# Reading a helical binder against a UPF0149 family protein

The target is a UPF0149 family protein from Thermomonas.

Target sequence: MPGQQHAGQQQHQQCEQQGHVVRRRHPASVGKRAGAQQASRPARLLHCASRIESACVSETDLPGWDDVAAAADQLGLASTPAELHGGLCGWLAGGGGDSRSWPALVLADPLLPAPANGDALDRLRTASAAQLADTDFGFELLLPDEGQVIERAGGMFAWCRAFLGGFGLSVGEKKLSDEGEEALGDIANLAAARVDDVDPEGDEESLTEIEEYVRMAVLLLHADCAMGPRHRQRLH

Starting binder: NLKEIYESLKEKLSEIEEAIKNEHSPEFRRLAEKAERFKEKAEKSGDAEELIYDFYYLIIRLRFLYRRRRIYFHLLFRFIKR

Here is the predicted structure of the unmutated complex.
Amino acid sequence: MPGQQHAGQQQHQQCEQQGHVVRRRHPASVGKRAGAQQASRPARLLHCASRIESACVSETDLPGWDDVAAAADQLGLASTPAELHGGLCGWLAGGGGDSRSWPALVLADPLLPAPANGDALDRLRTASAAQLADTDFGFELLLPDEGQVIERAGGMFAWCRAFLGGFGLSVGEKKLSDEGEEALGDIANLAAARVDDVDPEGDEESLTEIEEYVRMAVLLLHADCAMGPRHRQRLH
Amino acid sequence: NLKEIYESLKEKLSEIEEAIKNEHSPEFRRLAEKAERFKEKAEKSGDAEELIYDFYYLIIRLRFLYRRRRIYFHLLFRFIKR
Repeated sequence: MPGQQHAGQQQHQQCEQQGHVVRRRHPASVGKRAGAQQASRPARLLHCASRIESACVSETDLPGWDDVAAAADQLGLASTPAELHGGLCGWLAGGGGDSRSWPALVLADPLLPAPANGDALDRLRTASAAQLADTDFGFELLLPDEGQVIERAGGMFAWCRAFLGGFGLSVGEKKLSDEGEEALGDIANLAAARVDDVDPEGDEESLTEIEEYVRMAVLLLHADCAMGPRHRQRLH
Repeated sequence: NLKEIYESLKEKLSEIEEAIKNEHSPEFRRLAEKAERFKEKAEKSGDAEELIYDFYYLIIRLRFLYRRRRIYFHLLFRFIKR
């Protein structure tokens, strides 16, 4: 189904751009998450629906690129949404606290104020933390989705660079599994990568596979550093 | 609830086992065998709560290895050499 991303992207209705992203269509998924912003779930669900997945915004969906960019602008940040999301996820994956003051922590600038409650940067934090803990592997990267493959690959590499920064700030002396060490090394290689204009179509497929890989690599690192005893508590 | 999470994780295990069924890596097979033993243990004990973290973690490791395999080593470094 074409079309939806335009409306979700340009309009300030953040739920549009991410809510429709549940496009993943992996059918049996949760379908019904509690707490998605809308509070009238009982009455509406009884009248309108089966328990089929709703195309509406979920509170676990990431804010849109433009909304995060605008919020970053308001704080005077030069970081792109990919860099902000990468750094946040690195901080969280390394076991960093889920803090409302996360930009100060992740950017190592204690003068940065906490985003206002419900701001796109605040919502980025809550959605990312929820996605990292999602047992249905619903974690996604906030990346450029427009432009040529070269530019989008650069966004992936910048995401990885920011991830290393945030991870390095939070991981401390935690030990990684052997797989985690491999994951971190691969992310470091991607972070140092440079764009290449030789084969745009082959690079499209490669970028897709790299994104899927980074998704799992981050989940593994998060499990190594953040989910041991805390994972049992969060599932309970 | 925990039962729903456990049932979802069983589906994820079946999916990854299908994806790797023709793989010959000893590491894949060892992890998949551990996940199957976990599944049997949880079914017999009736208490998946204490085991759900370990089950989830094994599935993450399996999916990570699968995805890493799909990115050939030279493909992963393709952009670095540029």

Everything below, the structures and the effects on binding alike, comes from computer prediction at the binding interface, not from measurement.

## The middle of helix 3

Q: Round 1 begins from the parent sequence, meaning the best design so far, which here is the starting one. It combines L9D, E49D and I60P. On the binder, L9 (helix 1) lightly touches the target's T135, E49 (helix 3) packs against H236, and I60, midway along helix 3, sits on F137 and L220. If the parent acquired all three, which way would predicted binding move?

A: Downward, most likely, and by a large margin; the parent stays. The model finds no placement it trusts, so there are no new contacts to read. Proline disrupts helices, and I60P puts one in the middle of a helix that carries much of the interface. That is a likely cause, though L9D also places a charge where a greasy side chain was.

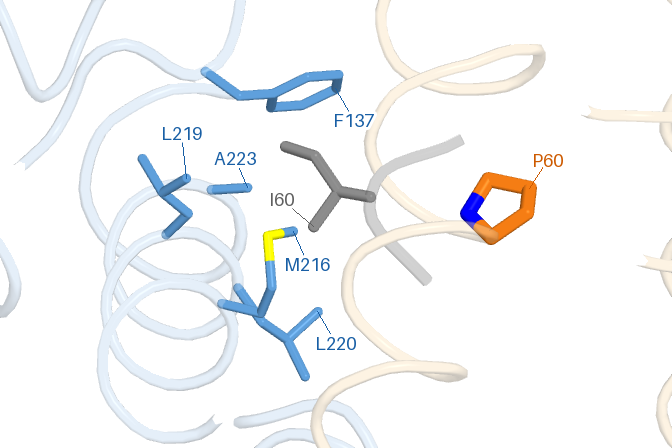
The I60P substitution, with the variant laid onto the parent's pose and the target's F137, M216, L219, L220 and A223 drawn; the old side chain is gray, the new one orange and the target's residues blue. These views use one predicted model apiece and draw its polar contacts as dashes; the discussion ignores those that don't recur across predictions.

Q: Round 2 returns to I60 with I60D, and adds F64Y and R82H. The binder's F64, one helical turn after I60, packs on the target's E179, A183, Y213, A217 and L220. R82, at the chain's end, has no steady contact. Is predicted binding diminished in this variant?

A: Yes, severely, and the parent is kept. Again no reliable pose emerges. The likeliest reading is that aspartate brings a negative charge to a spot lined by F137 and L220, which offer it nothing in return. The round doesn't separate that from the other two substitutions.

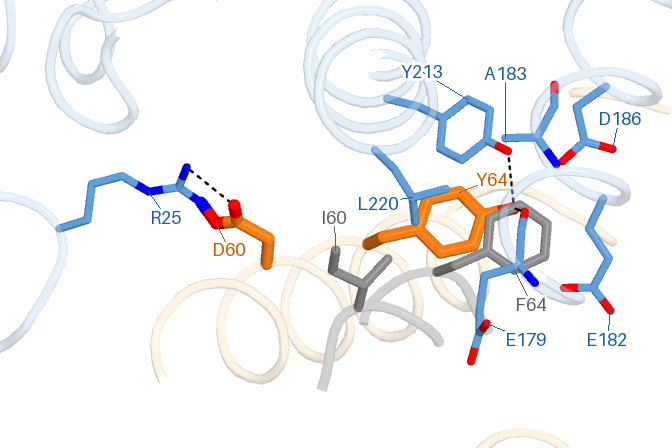
The F64Y and I60D substitutions, with the target's R25, E179, E182, A183, D186, Y213 and L220 drawn.

## Along helix 3 and its neighbors

Q: Round 3 makes L2H, R67Q and L76F. Neither L2 (helix 1) nor L76 (helix 4) has a steady contact. R67, on helix 3, forms salt bridges with the target's E209 and E212 and packs on E212, Y213 and M216. Does this give the target a stronger predicted partner than the parent?

A: No, a weaker one, so the parent stands. Q67 keeps only its packing on Y213, while H2 and F76 still touch nothing steadily. Elsewhere the binder's H74 gains a hydrogen bond to S206. A plausible reason for the loss is that neutral glutamine cannot replace a positive charge facing two acids.

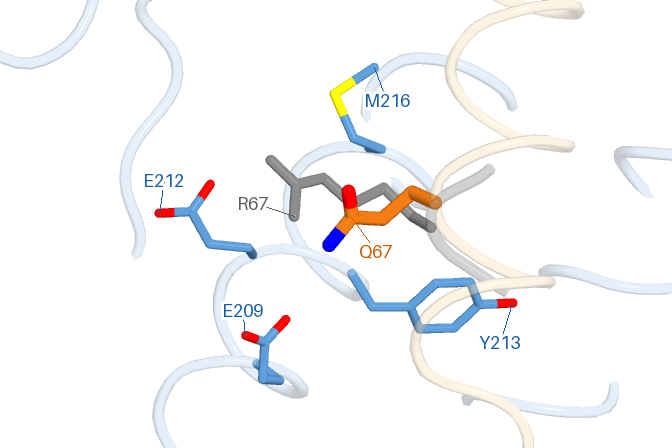
The R67Q substitution, with the target's E209, E212, Y213 and M216 drawn.

Q: Round 4 tries Y53K, I60V and F77K. Y53, near the start of helix 3, packs on the target's M227, G228 and H231; I60 covers F137 and L220; F77, on helix 4, has no steady contact. Is the trio an upgrade?

A: No, more of a sidegrade by prediction, and the parent is retained. K53 only grazes M227, but V60 still packs on both F137 and L220. The binder's F38 also picks up L235. Valine is smaller than isoleucine yet just as greasy, which probably explains why that contact survives.

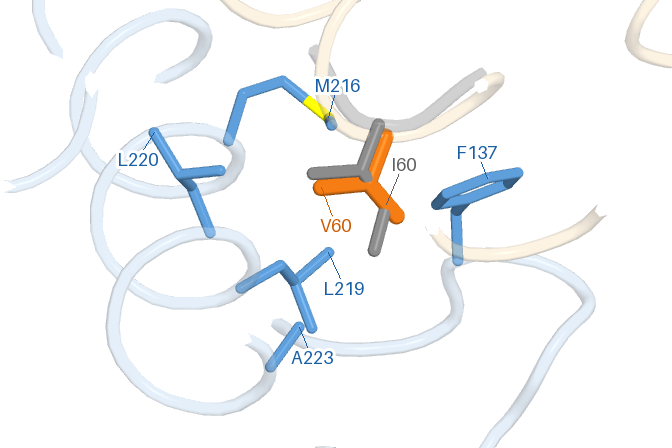
The I60V substitution, with the target's F137, M216, L219, L220 and A223 drawn.

Q: Round 5 applies L2A, R63A and F64L. L2 is free of steady contacts, R63 (helix 3) packs on the target's F137 and M216, and F64 covers E179, A183, Y213, A217 and L220. Does this reduce the binder's predicted affinity?

A: Yes, affinity seems to decrease, and the parent carries on. The whole pose shifts. L64 holds Y213, A217 and L220 and adds M216, but leaves E179 and A183; A63 now meets L45 and M216. Contacts from I5 to T135 and from L75 to S206 vanish. With the binder displaced, the contacts don't show which substitution is responsible.

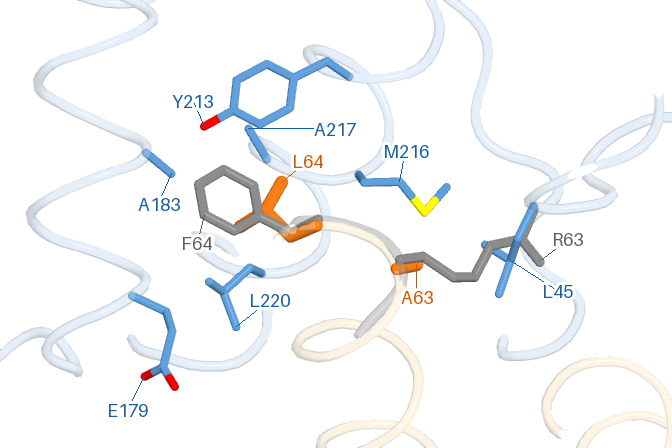
The F64L and R63A substitutions, with the old binder laid onto the new pose and the target's L45, E179, A183, Y213, M216, A217 and L220 drawn.

Q: Round 6 pairs F64Y with I80L and R82N. F64 has the same broad packing as before, I80 (helix 4) packs on the target's N189, and R82 touches nothing steadily. If the parent took on all three, where would predicted binding go?

A: Probably nowhere; it stays flat, and the parent is unchanged. Y64 keeps the old packing, adds M216, and forms hydrogen bonds to the backbone of E179 and A183 and to E182 and Y213. L80 loses its hold on N189. The polar gains at 64 may be offset by that loss, or by the cost of burying a hydroxyl.

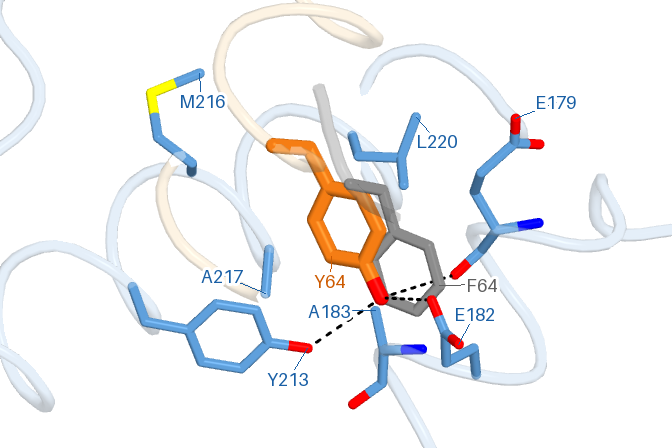
The F64Y substitution, with the target's E179, E182, A183, Y213, M216, A217 and L220 drawn.

Q: Round 7 brings E50D, Y56F and R78Q. E50 (helix 3) makes no steady contact. Y56, on the same helix, packs on the target's T135, F137 and M227, and R78 (helix 4) forms a salt bridge with D203. Is predicted binding diminished?

A: No, it is undiminished, but not improved either, so the parent remains. F56 keeps all three partners and adds D134, a sign that the ring matters more here than the hydroxyl. Q78 gives up the salt bridge for light touches on D197, D203 and S206.

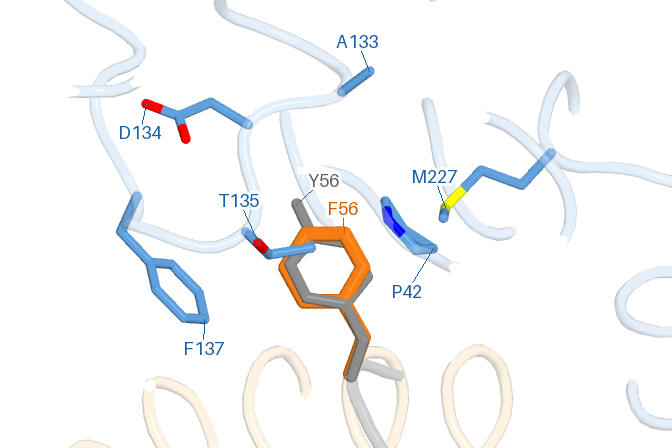
The Y56F substitution, with the old binder laid onto the new pose and the target's P42, A133, D134, T135, F137 and M227 drawn.

## The basic side and the acidic patch

Q: Round 8 tests R68K, R70V and L76A. On helix 3, R68 forms salt bridges with the target's E182 and D186 and packs on E182 and Y213, while R70 forms one with E209. L76 has no steady contact. Would this be a stronger predicted partner than the parent?

A: No, a weaker one, and the parent holds its place. K68 keeps D186 and Y213 but drops E182; V70 merely brushes E209. Helix 1's K12 gains a salt bridge with D136, evidently not enough to compensate. Less charge pairing with the target's acids is the probable reason.

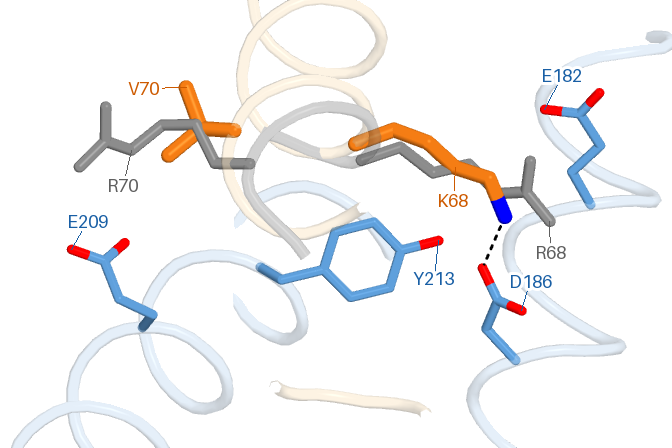
The R68K and R70V substitutions, with the target's E182, D186, E209 and Y213 drawn.

Q: Round 9 introduces I60E, R68M and F79Y. I60 rests on the target's F137 and L220, R68 pairs with E182 and D186, and F79 (helix 4) packs on F157, D203 and I210. Is this an upgrade?

A: No, a steep downgrade by prediction; the parent stays. No dependable pose results. Glutamate at 60 would put a charge against greasy residues, and R68M removes a positive charge from beside two acids. Either could contribute, and nothing here tells them apart.

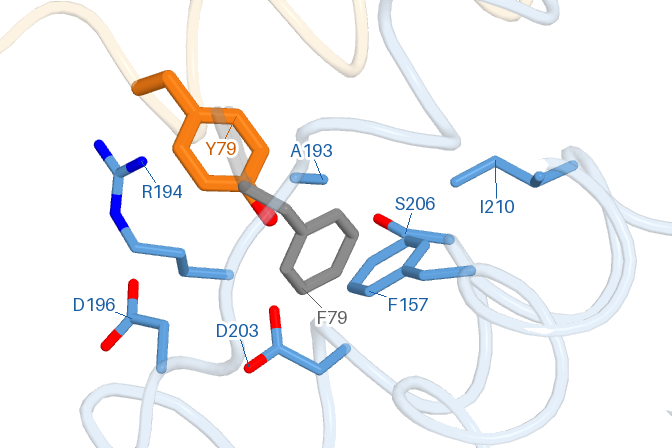
The F79Y substitution, with the variant laid onto the parent's pose and the target's F157, A193, R194, D196, D203, S206 and I210 drawn.

Q: Round 10 sets I60E beside L65V and R78E. L65, on helix 3, lightly touches the target's E179; I60 and R78 have the contacts already described, with F137 and L220 and with D203. Does the trio reduce predicted affinity?

A: Yes, affinity seems to fall heavily, and the parent is kept. The model again cannot place the binder with confidence. Besides the charge at 60, R78E would set a glutamate near D203, where like charges should repel.

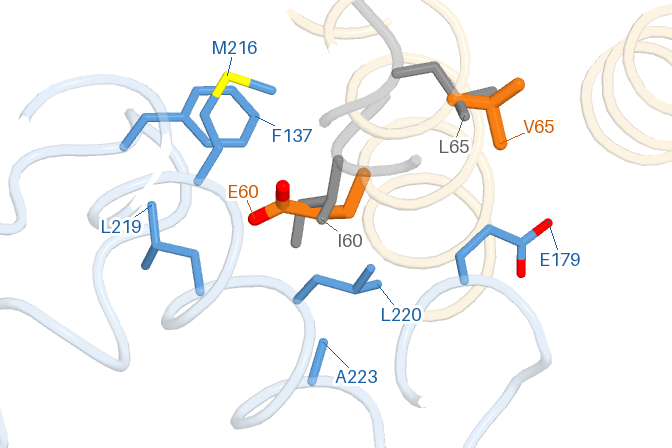
The I60E and L65V substitutions, with the target's F137, E179, M216, L219, L220 and A223 drawn.

## Where helix 3 meets helix 4

Q: Round 11 combines F64V, L75Q and R82Q. F64 packs broadly on the target's E179, A183, Y213, A217 and L220; L75, at the start of helix 4, packs on S206; R82 has no steady contact. Which direction would predicted binding take?

A: Upward, most likely, and all three substitutions pass into a new parent sequence. V64 touches only M216 and L220, Q75 stays on S206, and Q82 grazes D197. Elsewhere L9 reaches F137, K12 forms a salt bridge with D136, and the binder's E27 no longer sits close to the like-charged E179. The gains away from position 64 may matter most, since valine itself makes fewer contacts than phenylalanine did.

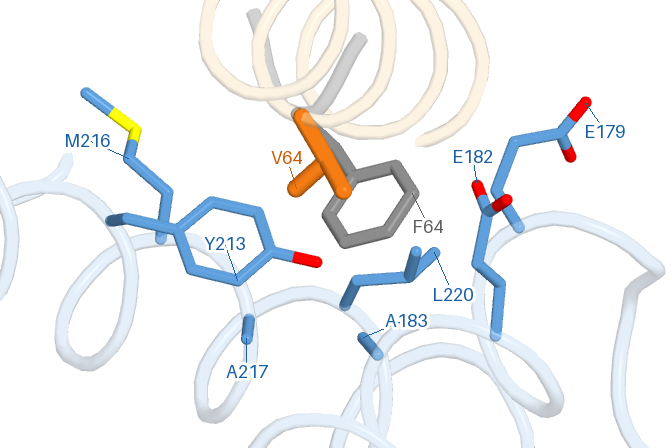
The F64V substitution, with the target's E179, E182, A183, Y213, M216, A217 and L220 drawn.

Q: Round 12 adds E27Q, L76A and I80L to that parent. E27 (helix 2) now has no steady contact, L76 packs on the target's L190 and I210, and I80 on N189. Is predicted binding diminished?

A: No; it is enhanced, and these three also join the parent. Q27 brushes E182. A76 packs on S206 and I210, while L80 settles on D186 and L190, with its backbone hydrogen-bonded to N189. R70 regains its salt bridge with E209. Removing a negative charge near an acidic surface probably helps, but the round cannot apportion the credit.

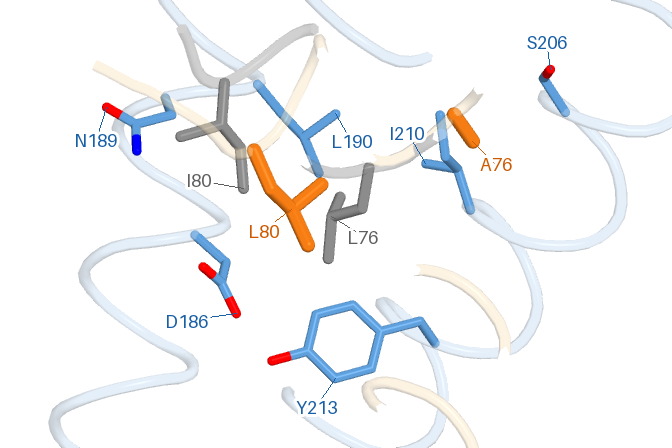
The I80L and L76A substitutions, with the target's D186, N189, L190, S206, I210 and Y213 drawn.

## Position 56 and the basic ends

Q: Round 13 tries A19T, K34E and Y56R. A19 (helix 1) and K34 (helix 2) have no steady contacts; Y56 packs on the target's T135, F137 and M227. Does the target gain a stronger predicted partner?

A: No, an equivalent one, so the parent is unchanged. R56 leaves M227 but hydrogen-bonds to the backbone of L132 and D134 and packs on A133, T135 and F137. E34 just reaches L235. Arginine's long, polar side chain seems to trade one kind of contact for another at little net cost.

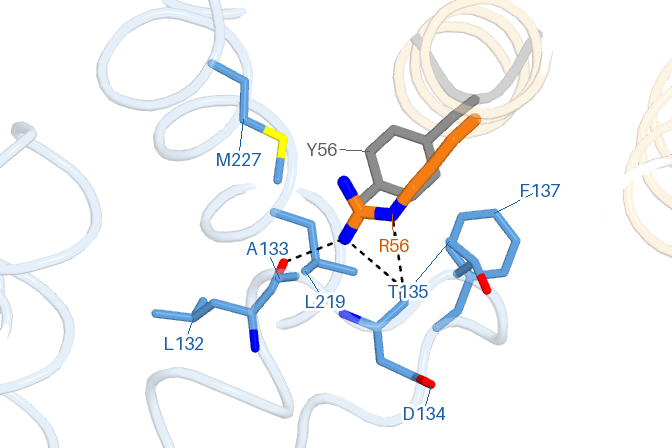
The Y56R substitution, with the target's L132, A133, D134, T135, F137, L219 and M227 drawn.

Q: Round 14 repeats A19T and K34E, now with R78K. In this parent, R78 hydrogen-bonds to the backbone of the target's D197 and forms a salt bridge with D203. Is the change an upgrade?

A: No, a downgrade by prediction, and the parent stays. Yet K78 keeps both contacts, and the binder's S8 and Q27 gain hydrogen bonds to D136 and E179. The one listed loss is L9's packing on F137. The contacts don't really explain the drop. A19T and K34E held level alongside Y56R, which casts some suspicion on R78K without proving it.

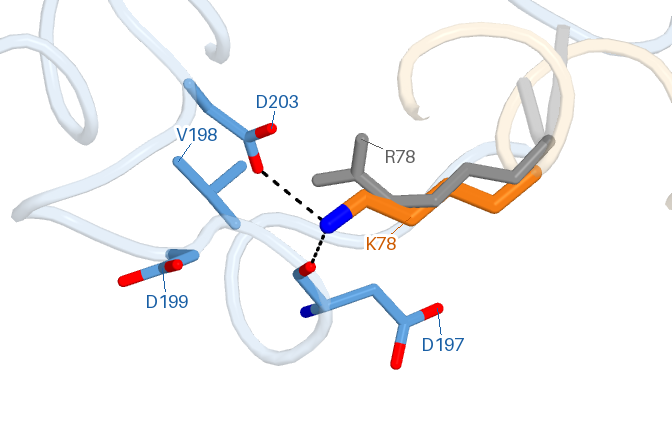
The R78K substitution, with the target's D197, V198, D199 and D203 drawn.

Q: Round 15 has A19T and Y56R again, this time with R67L. R67 packs on the target's E212 and Y213 in this parent, with no steady salt bridge. Does the set reduce predicted affinity?

A: No, affinity seems steady, and the parent remains. R56 again hydrogen-bonds to the backbone of L132 and D134, and L67 packs on E212, Y213 and M216. H74, in the loop before helix 4, moves its packing from E205 and S206 to E209. Leucine's greasy contact with M216 may make up for the lost charge.

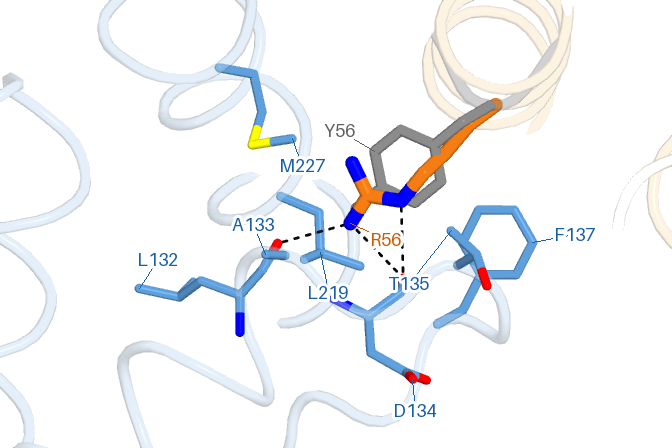
The Y56R substitution, with the target's L132, A133, D134, T135, F137, L219 and M227 drawn.

## The outer packing positions

Q: Round 16 makes I5T, L9F and Y53L. On helix 1, I5 lightly touches the target's T135 and L9 packs on F137; on helix 3, Y53 packs on M227 and L235. If the parent acquired these, which way would predicted binding go?

A: Downward, most likely, so the parent is kept. T5 touches nothing steadily, F9 swaps F137 for T135, and L53 holds M227 and H231 but not L235. L31 and R61 both lose their packing on E179. Weaker greasy contact from helix 1 is one plausible cause among several.

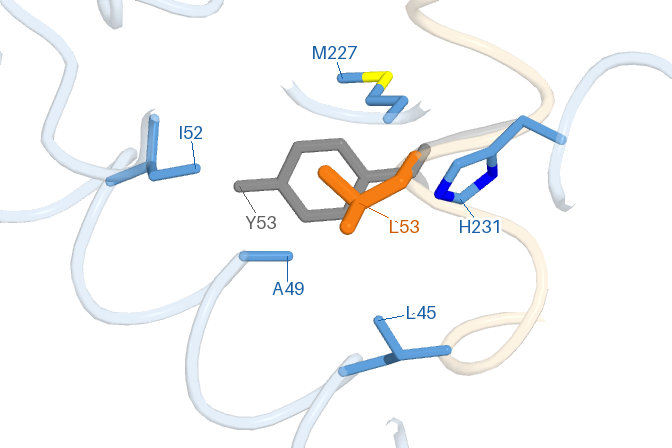
The Y53L substitution, with the old binder laid onto the new pose and the target's L45, A49, I52, M227 and H231 drawn.

Q: Round 17 tries Y53W, L65V and L80Y. Y53 touches the target's M227 and L235, L65 packs on E179, and L80 packs on D186 and L190 with its backbone hydrogen-bonded to N189. Is predicted binding diminished?

A: Yes, diminished; the parent carries on. W53 keeps only M227, V65 barely reaches E179, and Y80 packs on N189 and L190 without the backbone hydrogen bond. R68 also loses its salt bridge with E182. The larger rings at 53 and 80 may fit less well, but the three changes are not separated.

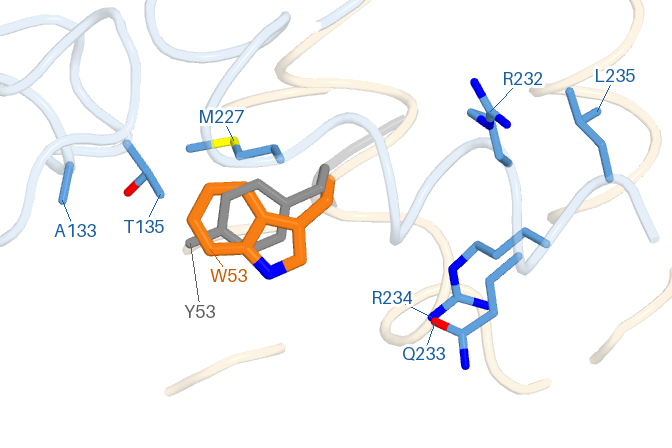
The Y53W substitution, with the target's A133, T135, M227, R232, Q233, R234 and L235 drawn.

Q: Round 18 combines R63Y, H74S and F79Y. R63 packs on the target's F137 and M216; H74 hydrogen-bonds to E205 and packs on E205 and S206; F79 packs on F157, D197, V198, D203 and I210. Would this be a stronger predicted partner?

A: No, an equivalent one, and the parent is unchanged. Y63 keeps both partners, while S74 loses all of its own. Y79 still packs on F157, D203 and I210, adds L190 and A193, and gains a hydrogen bond to D203. That new polar contact may help balance what S74 gives up.

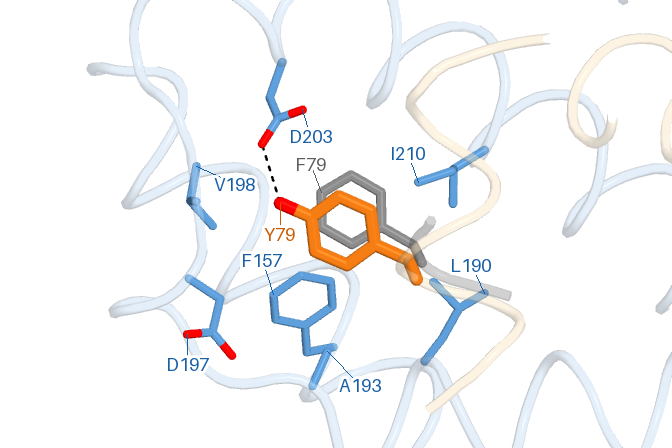
The F79Y substitution, with the target's F157, L190, A193, D197, V198, D203 and I210 drawn.

## The finished design

The best design overall is the parent that emerged from round 12. It differs from the start by E27Q, F64V, L75Q, L76A, I80L and R82Q, and is predicted to bind better than the start.

Final binder: NLKEIYESLKEKLSEIEEAIKNEHSPQFRRLAEKAERFKEKAEKSGDAEELIYDFYYLIIRLRVLYRRRRIYFHQAFRFLKQ

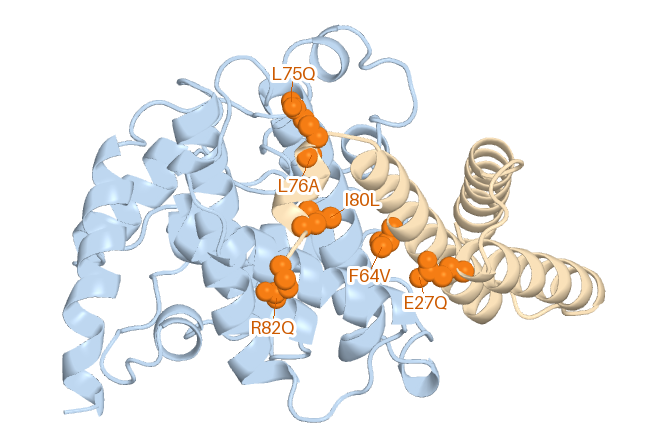
The whole final complex, with the target in pale blue, the binder in pale orange and the side chains that differ from the start as orange spheres.

## What this target wants from a binder

The predictions favor a greasy strip along helix 3, flanked by positive charge. At its center, I60 meets the target's F137, M216, L219 and L220. Valine held level there, while every set containing aspartate, glutamate or proline fell sharply, so an uncharged, branched, greasy side chain looks safest. Position 64 accepts valine in the best design; tyrosine was level in one set, and leucine appeared in a losing one.

Around that strip, the target shows many acids. R61, R68, R70 and R78 face E179, E182, D186, E209 and D203, and arginine is the favored choice. Lysine at 68 or 78 appeared only in weaker sets, though never alone. Position 67 is less strict: glutamine came with a loss, but leucine later held level. Acidic side chains facing this surface are best avoided.

On helix 4, leucine at 80 and alanine at 76 belong to the best design, and position 79 wants an aromatic ring, with tyrosine level in the one set that gave a readable pose. Position 56 is forgiving, since phenylalanine and arginine both held level. Tyrosine at 53 looks worth keeping: leucine and tryptophan came with losses, though lysine was level in the earlier parent. Because substitutions always arrived in threes, these are leanings, and testing them singly would be the natural next step.